# Minibinder interface with a Schleiferiaceae DUF6438 domain-containing protein

Target sequence: MKNFQKLTIIALLAAFSACKSTSNTTARALKGNKPFVISLERTPCFGTCPVYKVSIHSDGKIEYSGKDFANPKGEYETYIPLTEVEVLRKAIIEANFVNLADTYDNMYISDLPSVITTLTVEGKQVKSIKNRYNPPPQLVKLEVLIDNIWRKELEVKE

Starting binder: MKKELEEFVKELEKNYDNFEEVIERYKDSPFLRELMTSFLHLRGGFASYKEAEENAEEYLKKNFEIYKKSFKNYAKGYLEALQ

This is the structural model for those sequences.
Amino acid sequence: MKNFQKLTIIALLAAFSACKSTSNTTARALKGNKPFVISLERTPCFGTCPVYKVSIHSDGKIEYSGKDFANPKGEYETYIPLTEVEVLRKAIIEANFVNLADTYDNMYISDLPSVITTLTVEGKQVKSIKNRYNPPPQLVKLEVLIDNIWRKELEVKE
Amino acid sequence: MKKELEEFVKELEKNYDNFEEVIERYKDSPFLRELMTSFLHLRGGFASYKEAEENAEEYLKKNFEIYKKSFKNYAKGYLEALQ
């Protein structure tokens, strides 16, 4: 009887955990130590918007390409600690990135650049979001974190 | 920075129809200046962070109706990213 009650309690806890994991598609996609790449690209605008693409790999590698008006300009590679990768992984999951809309836009505003954020897991793209206008705050949080990570390593300070 | 940004976000949500007044009230805050600068550096056609910083307040005020919803969400996400 004691072993039966322990099994019941464990099953309840497992079901509770499984239910939470099932409700977050992004947590399932990144479950375990699955390798991922998250990239952020800023597109041109009419004007002098910084144009760049950065990819942050789950092994800590950052690949950066800066073009017009970017700081820095050019191609760079650097590495971050795995503790920072785990902060990023948690932020992707907390945003429930995979379940967000594919696009945040306003058709009446034509001159804004887009922020394109793309998640690749085990070499396969699982979500890409084009954000031009009024993203939800959790997407903004993720975008700011991505930018803060690479800027800490590569941005030229005055 | 964190408490001042929290107050600013609350004021934006509470006084959304008076967005310009809220910006004006906090215009001398280094934290609001950084927030506006980072927002507009990425969206507003400025070639450098310094150029965005020098023009951020005027540009945002001139374009309030276009940006106010997006800027409010940016401010909330930025604050959460600092946590």

All structures and binding outcomes here were predicted by computation, and none was measured.

## The end of binder helix 3 and the adjoining loop

Round 1 introduced L32V/R43Q, and predicted binding improved. Both positions lie in helix 3, but 32 made no steady contact with either side chain. R43 had hydrogen-bonded to the backbone of target R132, whereas Q43 only grazed target C49, L112 and P113, so the contacts did not explain the gain. The pair became the reference, the design to beat.

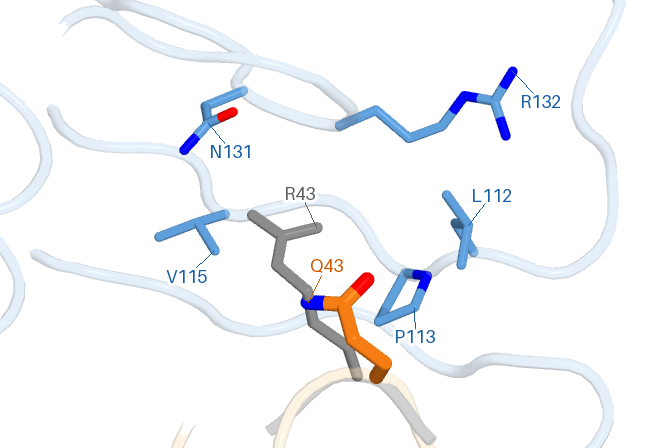
R43Q near target L112, P113, N131 and R132, with the old side chain gray, the new one orange and target residues blue. Throughout, dashed lines are the polar contacts of just the one model drawn; only those that persist from model to model count as bonds in the text.

Carrying A47V/G77I in round 2, the binder was predicted to interact far more weakly than the reference. No reliable complex emerged. The backbone of loop residue A47 had bonded to target T48, and G77 in helix 4 had lain close to target P137, V140 and K141. Isoleucine may have been too bulky for that gap, though the valine could also have contributed.

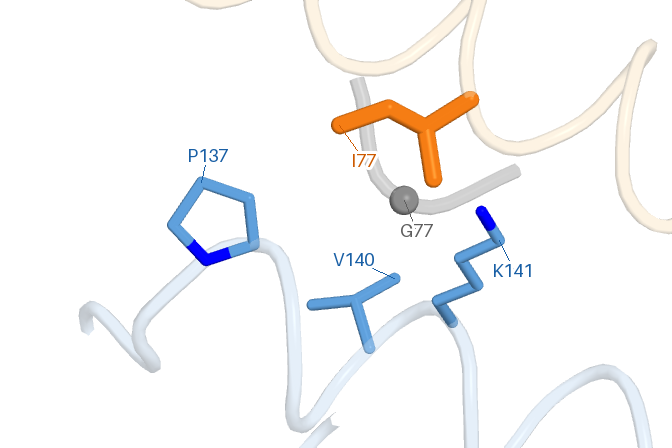
G77I beside target P137, V140 and K141.

In round 3, L42Q/F46Y was detrimental to predicted binding. L42 had rested against target R42, a contact that polar glutamine hardly kept, while loop position 46 stayed at the fringe of target C49. The binder shifted, gaining contacts with target T48, P50 and Y133 but losing some with P135 and V144.

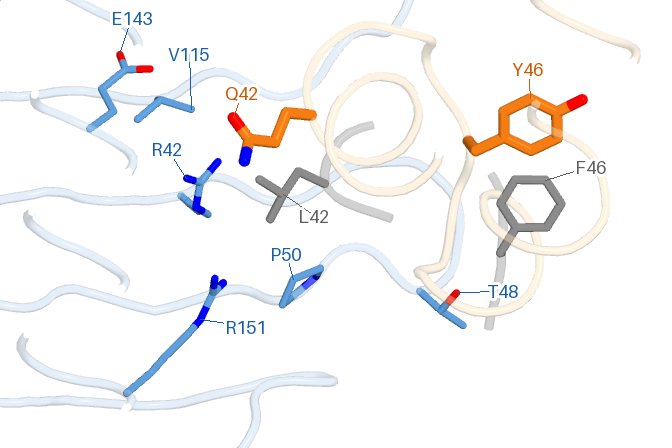
L42Q/F46Y with target R42, T48, P50 and E143.

## Binder helix 4 and the opposing helix 3 contacts

Introducing H41Y/K69E in round 4 left predicted binding essentially unchanged. The larger ring at 41 in helix 3 settled onto target P50, and E69 in helix 4 added a hydrogen bond to target N134. The loss of the backbone bond from binder A47 to target T48 may have offset these gains. Neither mutation was adopted at this point.

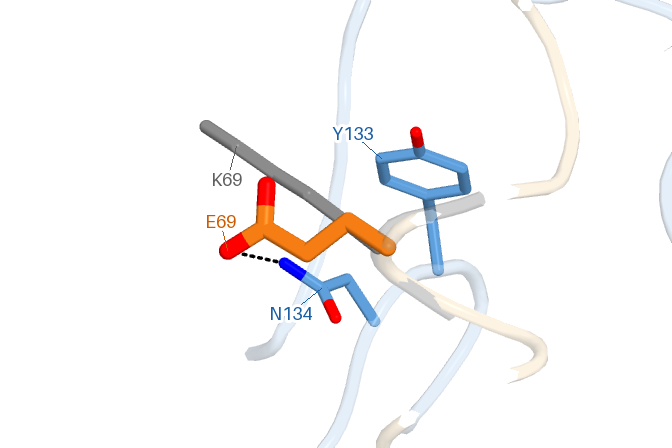
K69E next to target Y133 and N134.

With Q43I/A81M in round 5, the modelled interaction was much weaker than that of the reference. I43 made only glancing contacts and lacked glutamine's ability to form side-chain hydrogen bonds. Near the end of helix 4, M81 kept alanine's contacts with target K141 and V144 and also reached L145. Reaching more of the target was evidently not enough, and the contacts did not show which mutation was costly.

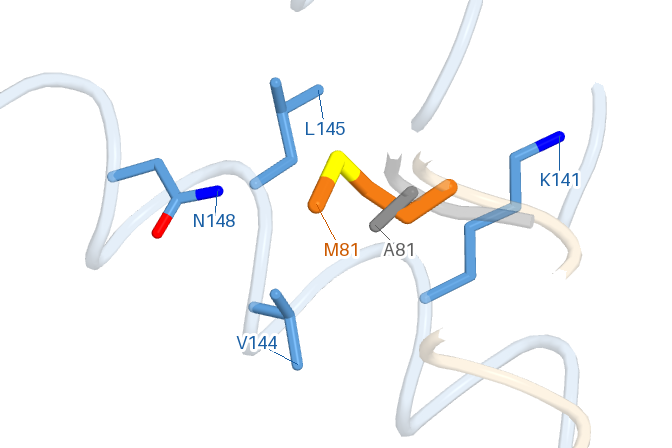
A81M among target K141, V144 and L145.

N73F/K76Q, in round 6, was strongly detrimental to predicted binding and gave no dependable pose. Both original helix 4 residues had leaned on target P137, and N73 had also hydrogen-bonded to target N134 and the P135 backbone. Phenylalanine cannot make those bonds, which was a plausible cause.

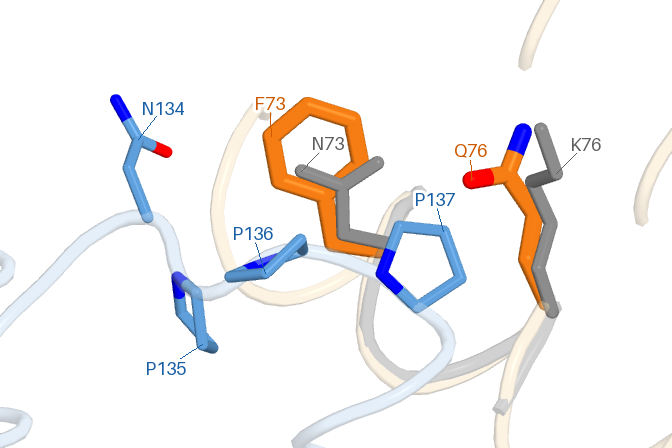
N73F/K76Q along target N134 to P137.

When round 7 introduced G44N/A81I, predicted binding fell sharply, and the binder could not be placed reliably. G44, at the end of helix 3, had made no steady contact, while A81 had fitted against target K141 and V144. Together with round 5, this hinted that position 81 had little spare room, although neither round changed it alone.

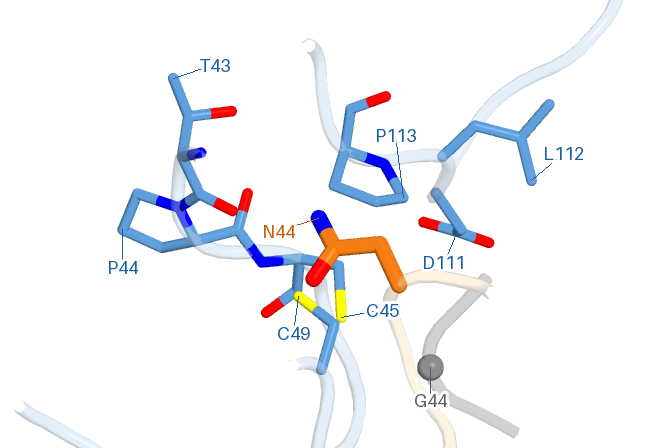
G44N laid onto the earlier design's pose, near target C45, C49, L112 and P113.

Carrying Y49R/K69E in round 8, the binder formed a stronger predicted interaction and became the reference. Position 49 in helix 4 stayed off the interface, and E69 lay against target N134 as lysine had. Binder H41 gained contact with target P50, while binder Y74 lost V144. Since K69E had been part of a neutral pair in round 4, Y49R may have helped indirectly, but the contacts offered no clear mechanism.

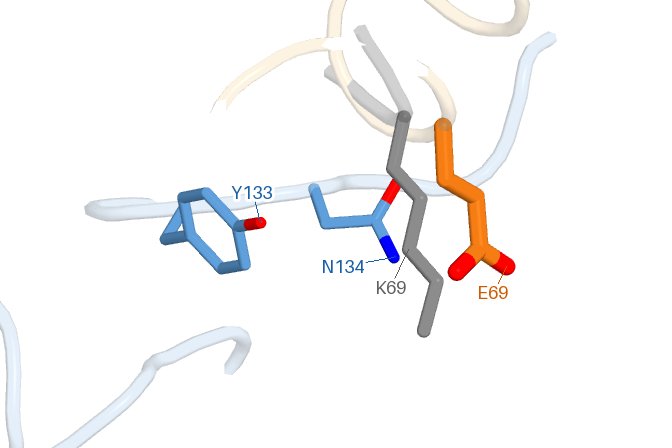
K69E alongside target Y133 and N134.

## The binder loop and its flanking helices

In round 9, G45L/K76F was highly detrimental to predicted binding. Loop residue G45 had skimmed target C45, C49, L112 and P113, but leucine held no steady contact, even as the binder's F46 backbone gained a bond to target T48. F76 still met target P137. Glycine permits backbone angles that other residues resist, so replacing it may have strained the loop.

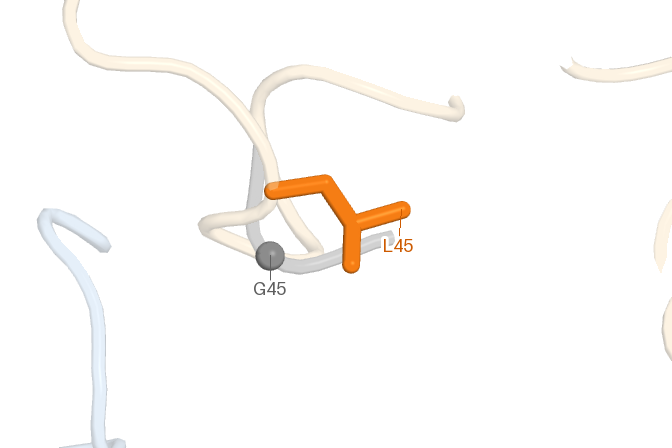
G45L, with the old binder laid onto the new pose and no target residue close enough to draw.

Introducing G45D/E80K in round 10 weakened predicted binding. D45 only brushed target T48, and although the backbones of binder G44 and F46 gained bonds to that threonine, binder H41 lost target P50. In helix 4, K80 lay against target K141 as glutamate had, now pairing like charges.

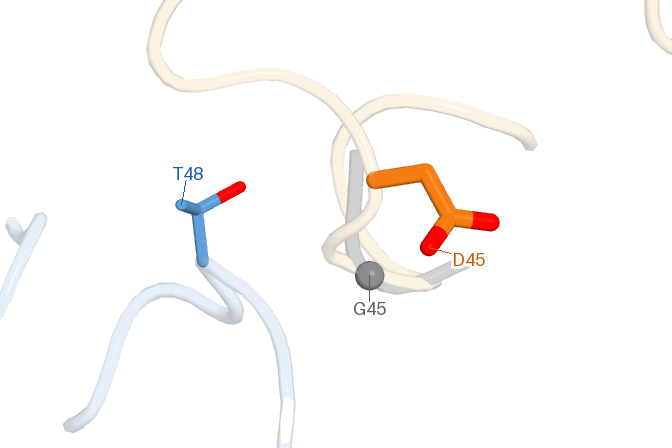
G45D near target T48, with the old binder laid onto the new pose.

With I66N/G77A in round 11, the predicted interaction was far weaker, and no convincing complex formed. I66 in helix 4 had made a backbone hydrogen bond to target Y133, and in the starting design had offered a nonpolar surface to target I109. Asparagine would suit that surface poorly. Alternatively, in keeping with round 2, even a methyl group at 77 may have crowded the target helix.

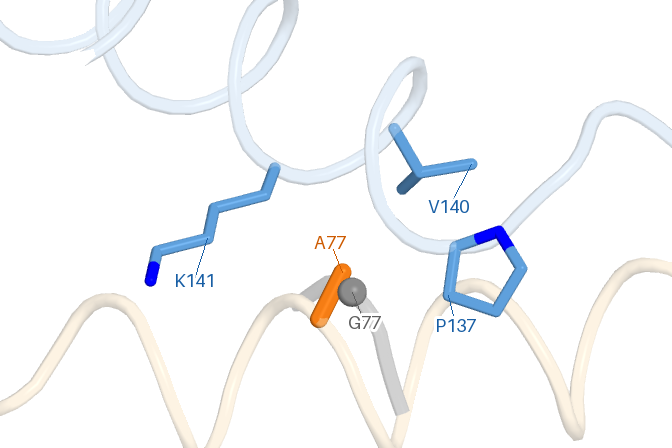
G77A facing target P137, V140 and K141.

G45L/S48D, in round 12, was detrimental to predicted binding. This time L45 nestled against target L112, the backbone of loop residue D48 bonded to target T48, and binder Y67 gained target Y133. As every pair that replaced G45 fared worse, the glycine's loop geometry may have mattered more than added contacts.

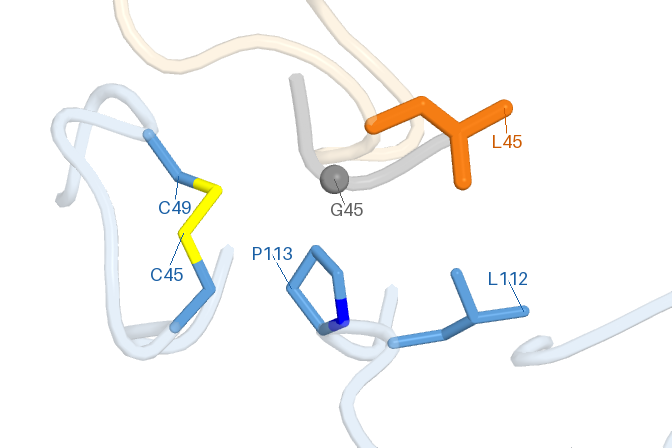
G45L near target C45, C49, L112 and P113.

When L42F/F46V was introduced in round 13, predicted binding weakened. F42 touched target R42 and R151 but lacked the backbone hydrogen bond that L42 had made to R42. The smaller V46 gave up phenylalanine's light contact with target C49. Either loss could have contributed.

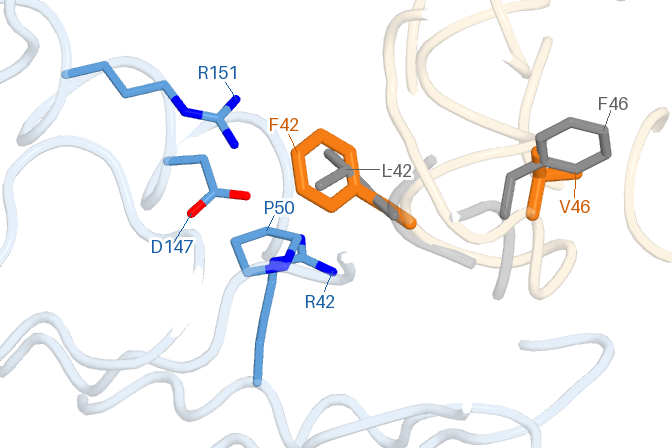
L42F/F46V with target R42, P50, D147 and R151.

## Around target N134 and T48

Carrying L42N/S70D in round 14, the binder was predicted to bind much more weakly. N42 kept its contacts with target R42 and added a hydrogen bond to R151. In helix 4, D70 stayed against target Y133 and N134, but its backbone no longer bonded to N134 as serine's had. Confining a charge in this snug site may have been costly, as may losing leucine's nonpolar surface.

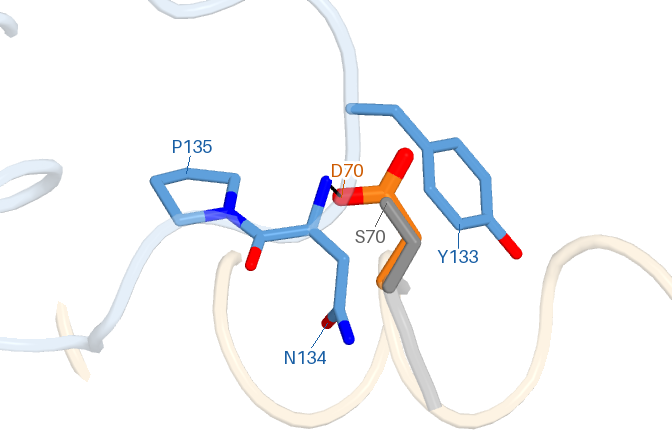
S70D against target Y133, N134 and P135.

In round 15, N73F/Y74Q was severely detrimental to predicted binding, leaving no trustworthy pose. It removed both the amide that bonded to target N134 and the helix 4 ring that covered target V140. The resemblance to round 6 pointed toward N73F, though both rounds carried a second mutation.

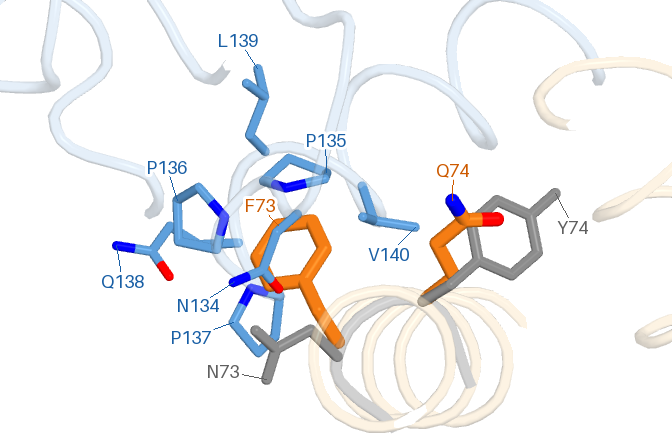
N73F/Y74Q laid onto the earlier design's pose, along target N134 to V140.

Introducing H41Q/E69Q in round 16 weakened predicted binding. Q69 kept the contact with target N134, but Q41 scarcely reached target P50, where histidine had rested. Aromatic rings pair well with proline, which suggested that losing the ring mattered, although the lost charge at 69 could not be excluded.

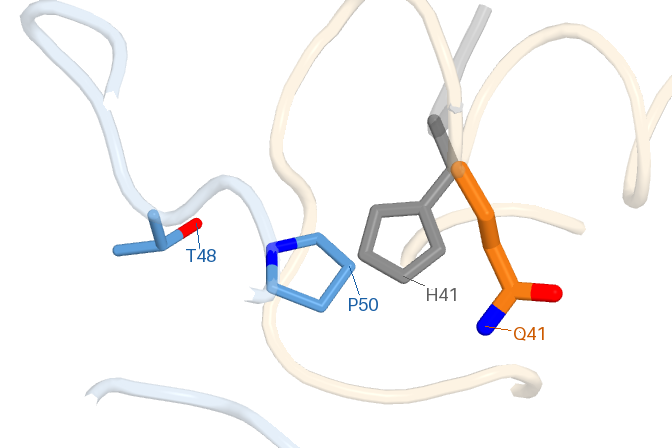
H41Q near target T48 and P50.

With G44I/A47G in round 17, the modelled interaction was far stronger, and the pair entered the reference. I44 only skirted target L112 and P113, and G47 gave up alanine's backbone bonds to target T48. The gains appeared elsewhere: binder Q43 bonded to the target R132 backbone and met P135, while binder I66 rested on target I109. A more flexible loop may have let both helices seat better, but neither mutation was tested alone.

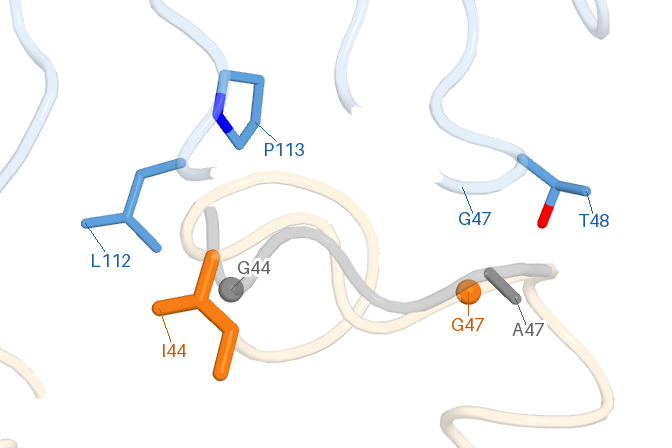
G44I/A47G near target G47, T48, L112 and P113.

E69D/E80K, in round 18, was neutral for predicted binding and was not kept. Position 69 only grazed target N134 with either acid, and position 80 met target K141 with either charge. This suggested that G45D was the likelier liability in round 10.

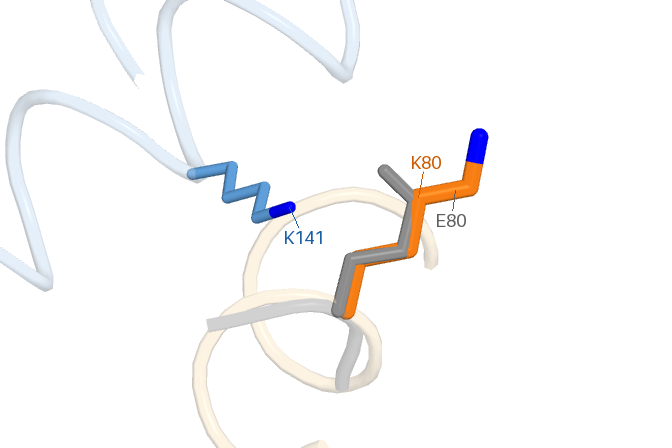
E80K beside target K141.

## The whole interface

The best design came from round 17 and carried L32V/R43Q/G44I/A47G/Y49R/K69E. Its predicted binding was far better than that of the start, with a confidently modelled interface.

Final binder: MKKELEEFVKELEKNYDNFEEVIERYKDSPFVRELMTSFLHLQIGFGSRKEAEENAEEYLKKNFEIYKESFKNYAKGYLEALQ

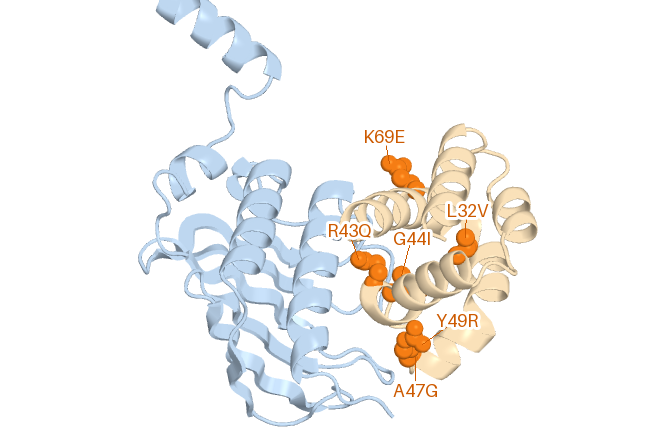
The final complex, with the target pale blue, the binder pale orange and side chains that differ from the start as orange spheres.

Since mutations came in pairs, preferences at single positions remained inferences. In binder helix 3, the predictions favored a ring at 41 against target P50, leucine at 42 against target R42, and glutamine at 43 for hydrogen bonds to target N131 and the R132 backbone. They favored I44 together with G47, and glycine at 45, in a loop whose S48 backbone bonded to target T48.

In binder helix 4, they favored nonpolar or aromatic I66, Y67 and Y74 against target I109, Y133 and V140, respectively, and small, neutral, polar S70 and N73 at target N134. K76 rested on target P137, while G77 and A81 left room for the target helix. Position 80 appeared to accept either charge.

The predictions argued against enlarging binder positions 45, 77 or 81, placing a charge at 70 or putting phenylalanine at 73. Extra hydrogen bonds to target T48 were not, by themselves, a sign of better predicted binding.